Designing a minibinder against a polymer-forming protein from Actinomycetes

A tryptophan closes the target chain, at the end of a strand that offers its backbone to a binder. Another such strand lies near the beginning of the chain. The target is a polymer-forming protein from Actinomycetes, possibly a single domain of it, and the binder has 75 residues.

Target sequence: MDHEHALDIHILADGSEERRQPWVITDGHERLTGAHSGGVCVHAEASFEVARRGRLSGSLSLQPGSSARIAGQHAGSLHVGAGAVAEVVGDQSGSVHVEDGGLVKVHPGGKLAGSLHVAGLVENRGIRGGPVQVSGGVVEDLDGGSVKQPTKGPRGENVYRW

Starting binder: MKEIMIITVESNLLDKFEEFMERNGYKVNLHLPPEDVEESELIIFTFFEDGSVQVVLADEDGEVVIVNFPPEENQ

Co-folded model of the target and the binder:
């Protein structure tokens, strides 16, 4: 039932850490218009939107058959399950994991600014930048979609300035 | 590549992040660009199973600098 997530840890001002439980969306459509620091898990047939002014700082997990639209800013991992669809109109700034049968659509103006791990399909009509690992899937740059190049740091790190 | 841990910290609490890593036995030698750290409000570390690390430095407007560190094999 529950999808296994990476440990989502928030370091607090007193030096302690908090392991945050995800906001679980079981049906209908939910819309984030402000800031949220924590995970979001979207169940089958439910949908979630990071609105243009929304700012999500935590994991976003799309269970099979769910959907999300990122019109604002998401700084965290995006997991797209089989039959799930994520649409990026704004900024996706964390790692993206697309399962076999999952789909990510980056629209014109959208930014896919994190590492890609693709067993499904990524359709990029915006700008993508980040390391890419394909394990049976496809990343397509369509209709003017482009790829941003990094600069190299002194220890081999790749730096993307967006 | 599968992520194993995501750590979120406000940039002014980076010393607390370093303390957390030390007390939990994680050896982290990441040289973040100091100007980008100074401009940031929020820092998100993503640790992958192969030992690589992605760091997102987000400012108060949500604009980002992303630094990808390969696995530490050369030390």

All structures and effects on binding described here come from calculation, not experiment.

At the start, the binder's first strand pairs with target Leu7, Ile9 and Ile11, and its fourth strand pairs with target Asn158, Tyr160 and Trp162. Its first helix covers target Ile9, Ile11 and Glu17. Each candidate is made from the incumbent, the best design so far, and compared with it. All changes are in the binder.

The first candidate is V65L, in the fourth strand, where valine rests against target Arg161. Predicted binding is essentially unchanged, and the starting design remains the incumbent. Leucine also reaches target Val159, but binder Val64 leaves target Ser93, so gain and loss may cancel.

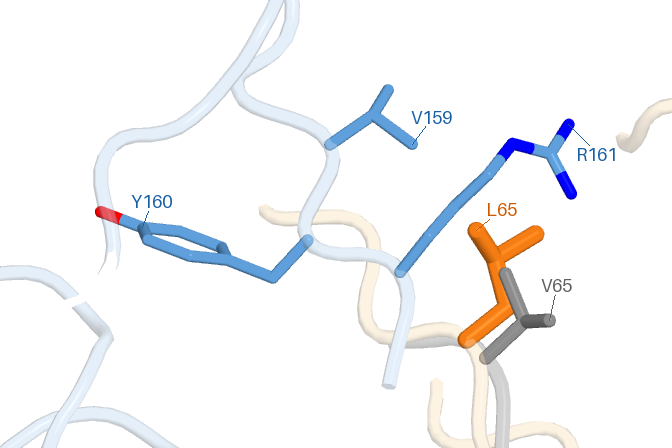
V65L beside target Val159, Tyr160 and Arg161, with the old side chain gray, the new one orange and target residues blue. In every panel, a dashed line is a polar contact in that particular model; a bond that most other predictions lack is treated as absent in the text.

Next come M1Q, F20N and I44Y together. The Met1 backbone hydrogen-bonds to target Gln133, Phe20 in the first helix covers target Ile9, Ile11 and Glu17, and Ile44 in the second strand touches target Ala75. The calculation disfavors the set, and it is dropped. Gln1 moves to target His97 and His117, and Tyr44 adds target Ser57. Asn20 bonds to the backbone of target Gly15, while binder Arg23 loses its bond there and its salt bridge to target Glu17. Removing the aromatic cover from the isoleucines is a plausible cost, though it is not tested alone.

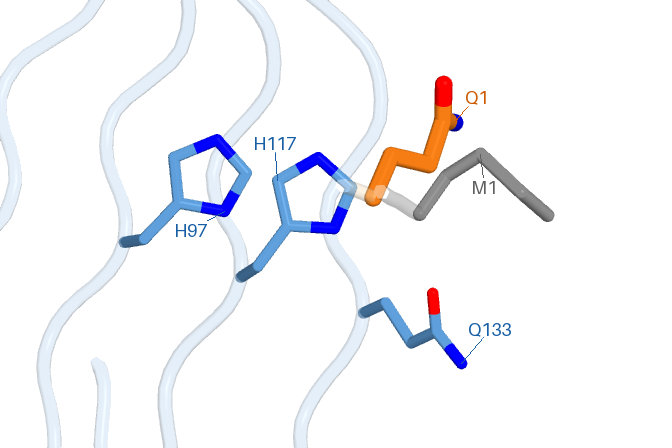
M1Q with target His97, His117 and Gln133.

Another candidate combines I7L, D61G and V65I. Ile7 in the first strand lies on target Ile11, the backbone of loop residue Asp61 bonds to target Gln73, and Val65 meets target Arg161. Predicted binding is reduced, so the incumbent stays. Leu7 switches to target Ile9, Gly61 has no lasting contact, and Ile65 keeps the valine's partner. The lost bond, a looser loop or the altered strand packing could each contribute.

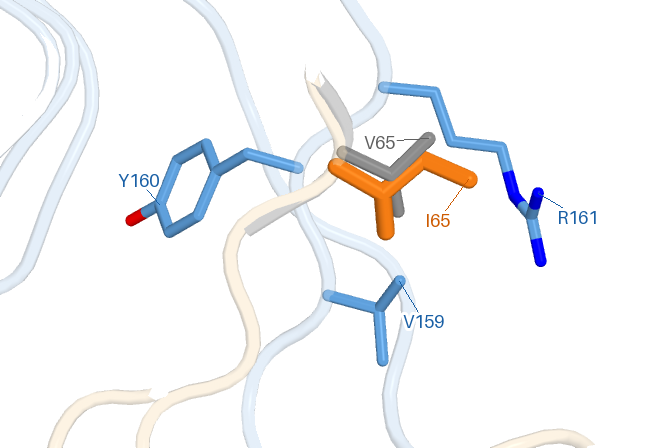
V65I with target Val159, Tyr160 and Arg161.

I4Y, F20R and E60I follow. Ile4 pairs by its backbone with target Leu7, Phe20 covers the target's isoleucines and Glu17, and loop residue Glu60 grazes target Arg55. The combination is expected to reduce affinity and is set aside. Tyr4 and Ile60 behave like their predecessors. Arg20 turns to target Gly15 and Ser16, and binder Arg23 again loses both polar contacts. The parallel with F20N suggests that this patch prefers a hydrophobic side chain at position 20.

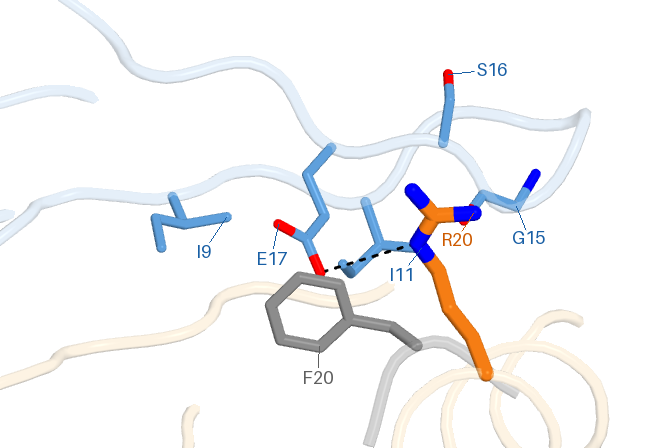
F20R with target Ile9, Ile11, Gly15, Ser16 and Glu17.

N29D puts a negative charge on a loop residue that has no steady target contact. The calculation registers no real difference, and the change is not kept. Asp29 only brushes target Arg155, probably too loosely for the opposite charges to matter.

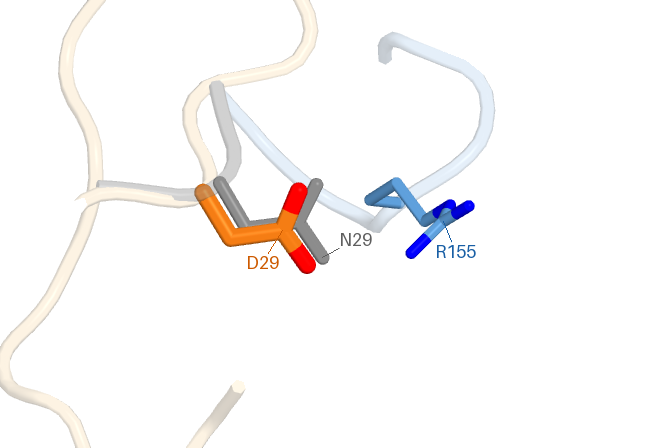
N29D near target Arg155.

The next candidate carries E3R, I44L and F69W. Glu3, in the opening loop, touches target Ala6 and hydrogen-bonds to Ser77 and His97. Ile44 lies on target Ala75, and Phe69 in the fourth strand skims target Glu157. The trio is predicted to destabilize the complex severely and is discarded. No reliable pose emerges, so the contacts cannot show whether the charge reversal, the reshaped strand residue or the larger ring is responsible.

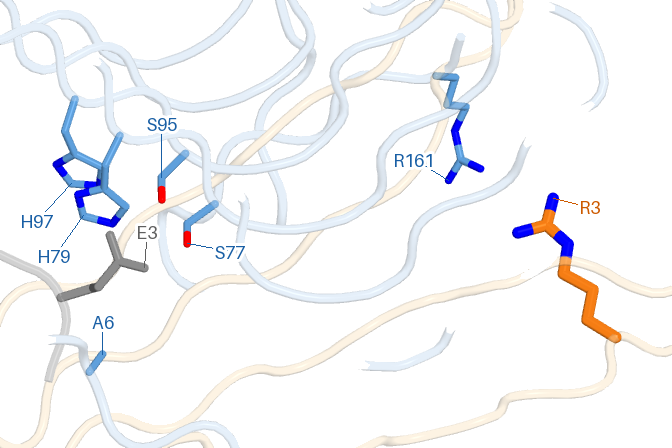
E3R, laid onto the earlier design's pose, with target Ala6, Ser77, His79, Ser95, His97 and Arg161.

I7S, F17M and V67E are tried together. Ile7 sits against target Ile11, which Phe17 in the first helix just reaches, and Val67 in the fourth strand contacts target Glu157 and Val159. Predicted binding is sharply reduced, and the incumbent stands. The pose shifts: Ser7 now pairs with target Ile9 and Ile11, Met17 touches Ile11, and binder Ile4 loses its pairing with target Leu7. Glu67 retains Val159 but lies close to the like charge of Glu157. Repulsion and a displaced first strand are both plausible causes.

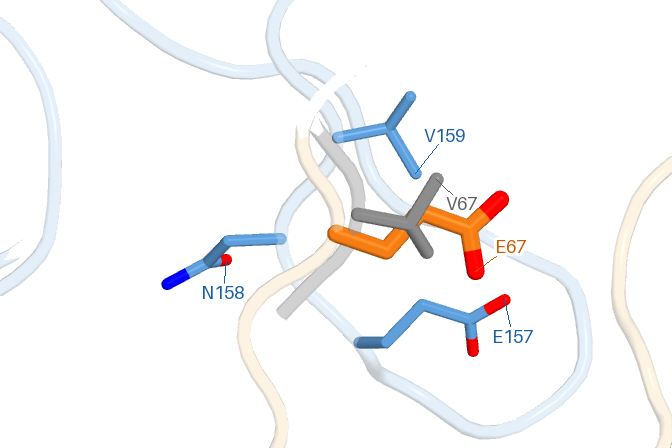
V67E with target Glu157, Asn158 and Val159.

K2E, I4F and V64T make up the following candidate. Lys2 has no regular partner, Ile4 pairs with target Leu7, and loop residue Val64 touches target Ser93 and Trp162 while pairing with the latter's backbone. The calculation leaves binding about level, so none is retained. Glu2 gains a hydrogen bond to target His79 and Phe4 keeps the pairing, but Thr64 makes only glancing contacts. These effects may offset one another.

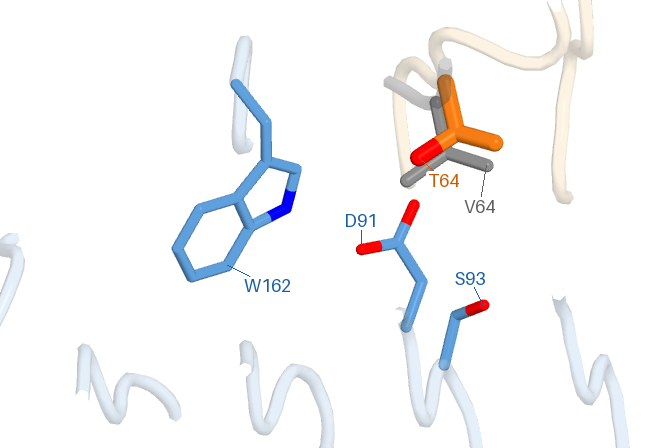
V64T with target Asp91, Ser93 and Trp162.

F69Y adds a hydroxyl to the ring that skims target Glu157. Predicted affinity holds steady, and phenylalanine stays. Tyr69 sits more firmly against Glu157 but shows no hydrogen bond, so the hydroxyl appears to add little.

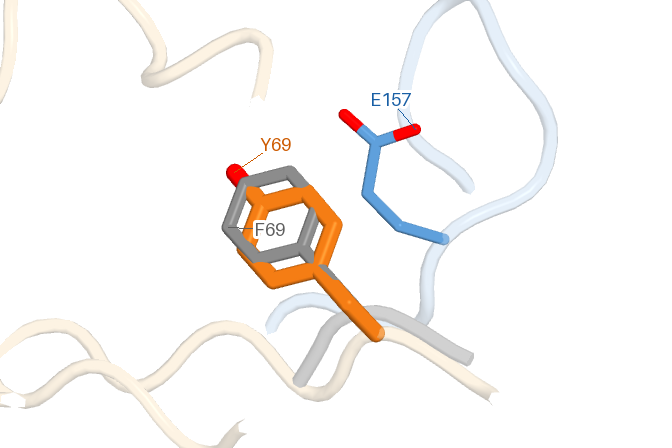
F69Y beside target Glu157.

E3P replaces the glutamate that touches target Ala6 and bonds to Ser77 and His97. The change is neutral in the calculation and is not adopted. Pro3 keeps contact with Ala6 and His97 without the hydrogen bonds, while binder Gln54 gains one to the backbone of target Ser93. The glutamate's bonds seem dispensable, or at least replaceable.

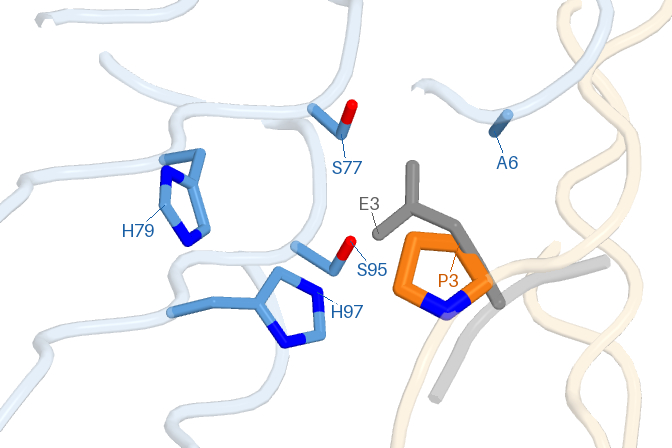
E3P with target Ala6, Ser77, His79, Ser95 and His97.

P33Y alters a loop proline that lies just within reach of target Arg161. Predicted binding is unchanged, as is the incumbent. Tyr33 makes only faint contact with target Pro154 and Arg161, apparently too little to count.

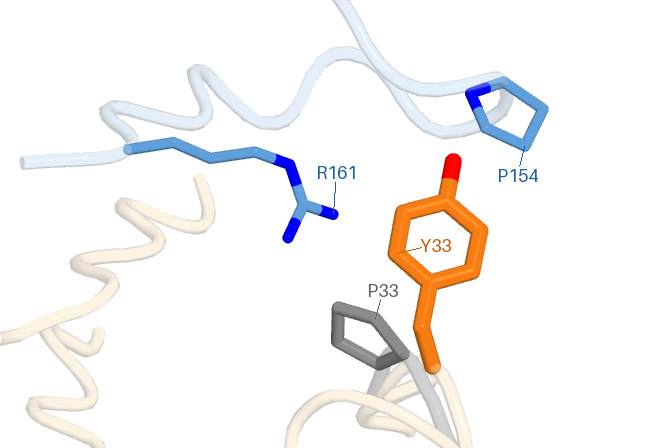
P33Y with target Pro154 and Arg161.

P33W gives the same lightly engaged position an indole. This change is expected to enhance affinity, and the candidate becomes the incumbent. Trp33 settles onto target Pro154 and Val159. Its broader ring probably covers a nonpolar patch that neither proline nor tyrosine spans. Salt bridges also appear from binder Lys2 to target Glu4 and from binder Glu41 to target Arg55, and they may contribute.

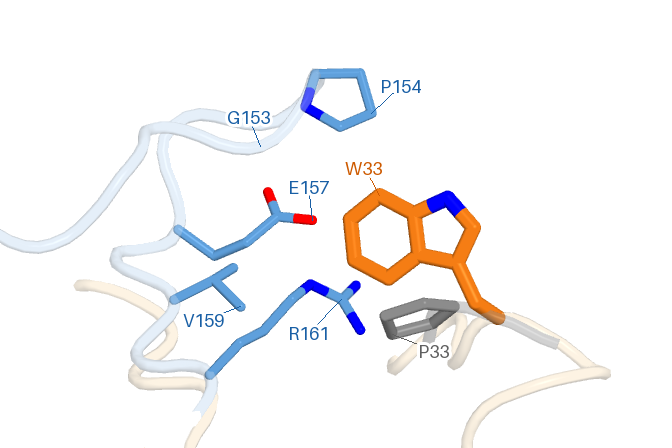
P33W with target Gly153, Pro154, Glu157, Val159 and Arg161.

N29D returns on the Trp33 background, where Asn29 still lacks a steady partner. Again the calculation shows no clear effect, and asparagine is retained. This time Asp29 forms a salt bridge with target Arg155. A charge pair between exposed loops may gain little over the interactions each side already has with water.

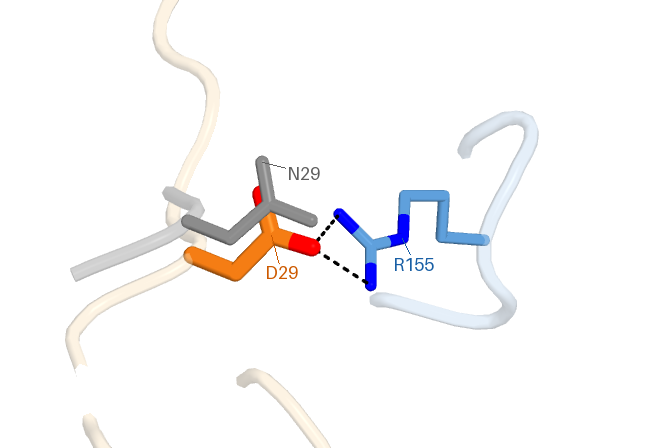
N29D with target Arg155.

The next candidate introduces I4L, N68L and P70L. Ile4 pairs with target Leu7. In the fourth strand, Asn68 pairs with the backbone of target Asn158, and Pro70 rests on target Gly156. Predicted binding is improved, and all three pass into the new incumbent. Leu4 touches Leu7 only lightly, while Leu68 and Leu70 both lie against target Glu157, presumably along its nonpolar stem. Binder Gln54 gains a bond to the backbone of target Ser115.

Position 68 gives up its backbone pairing, and binder Val65 stops leaning on target Arg161, which suggests that the fourth strand has slipped by one residue. Removing a proline, which has no backbone amide hydrogen to donate, may help this rearrangement, but no single change can be credited.

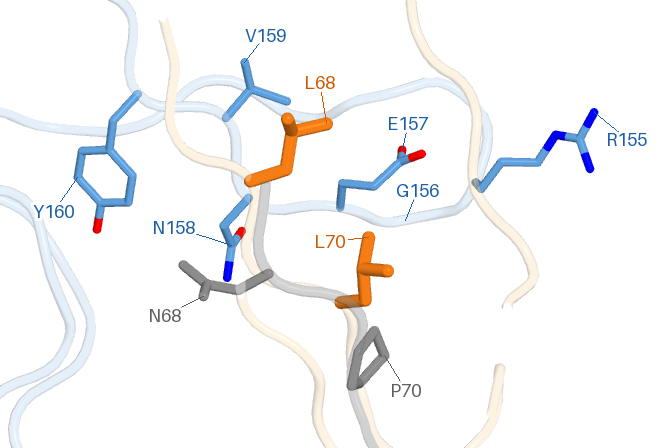
N68L and P70L with target Arg155, Gly156, Glu157, Asn158, Val159 and Tyr160.

I66V shortens a fourth-strand residue that now lies against target Val159 and Arg161. The change is predicted to stabilize the complex and is carried forward. Val66 keeps only Arg161, while binder Ile6 gains contact with target Ser59 and Ser77. Valine suits a strand, and its smaller size may let the binder seat more closely, although the local contacts do not explain the gain.

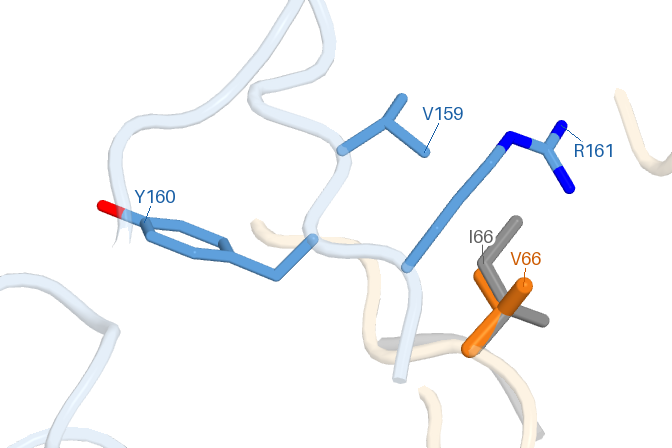
I66V with target Val159, Tyr160 and Arg161.

K2R, N29Y and L68V are then combined. Lys2 grazes target Glu4, Asn29 now hydrogen-bonds to target Arg155, and Leu68 covers target Glu157 and Val159. The candidate is disfavored by the calculation and goes no further. Arg2 forms a salt bridge with Glu4, Tyr29 both bonds to and leans on Arg155, and Val68 keeps the leucine's partners. Elsewhere, binder Ile6 leaves target Ser77, binder His31 loses a bond to target Glu157, and binder Gln54 loses one to target Ser93. These distant losses may outweigh the local gains.

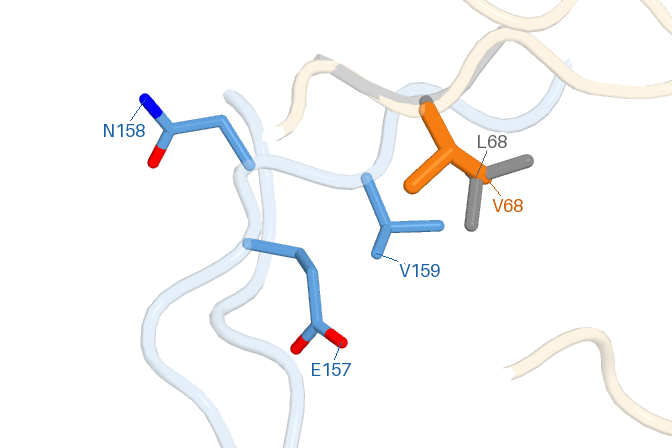
L68V with target Glu157, Asn158 and Val159.

Another candidate joins V9I, R23F and V65Q. Val9 in the first strand touches target Ile11. Arg23 in the first helix bonds to the backbone of target Gly15 and forms a salt bridge with Glu17, and Val65 now pairs with the backbone of target Trp162. A large loss of affinity is predicted, and the incumbent is kept. Ile9 preserves its contact, but Phe23 finds no steady partner, and Gln65 trades the backbone pairing for a hydrogen bond to target Arg161. Weakening the hold on both target strands at once is a likely explanation.

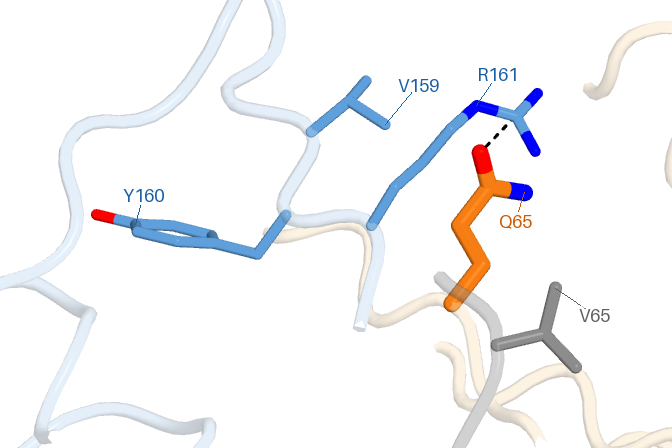
V65Q with target Val159, Tyr160 and Arg161.

The best design overall carries I4L, P33W, I66V, N68L and P70L. Its predicted binding is greatly improved over the start, and its interface is modelled with confidence.

Final binder: MKELMIITVESNLLDKFEEFMERNGYKVNLHLWPEDVEESELIIFTFFEDGSVQVVLADEDGEVVVVLFLPEENQ

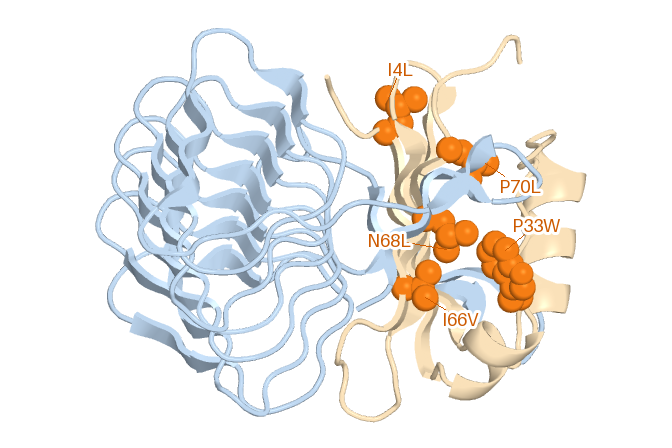
The whole final complex, with the target pale blue, the binder pale orange and the side chains that differ from the start as orange spheres.

The predictions favor a binder that pairs with both target strands. At one edge, binder Leu4, Ile6 and Thr8 pair with target Leu7, Ile9 and Ile11, with hydrophobic Met5, Ile7, Val9 and Phe20 covering the isoleucines. A long, positive side chain at binder position 23 suits target Gly15 and Glu17.

At the other edge, binder Val65, Val67 and Phe69 pair with target Trp162, Tyr160 and Asn158, each one position later than the original partner. Phe69 also nests among target Gly114, Ser115, Gly130, Pro131 and Tyr160. The calculation prefers valine to isoleucine at binder position 66, and favors a combination that includes leucines at 68 and 70, beside target Glu157. Tryptophan at binder position 33, over target Pro154 and Val159, is favored where tyrosine is neutral.

Changes to avoid, with the caution that each comes only from combined candidates, are polar replacements at binder positions 7, 20 and 65, loss of Arg23, and a negative charge next to target Glu157. An added salt bridge to target Arg155 brings no clear predicted benefit.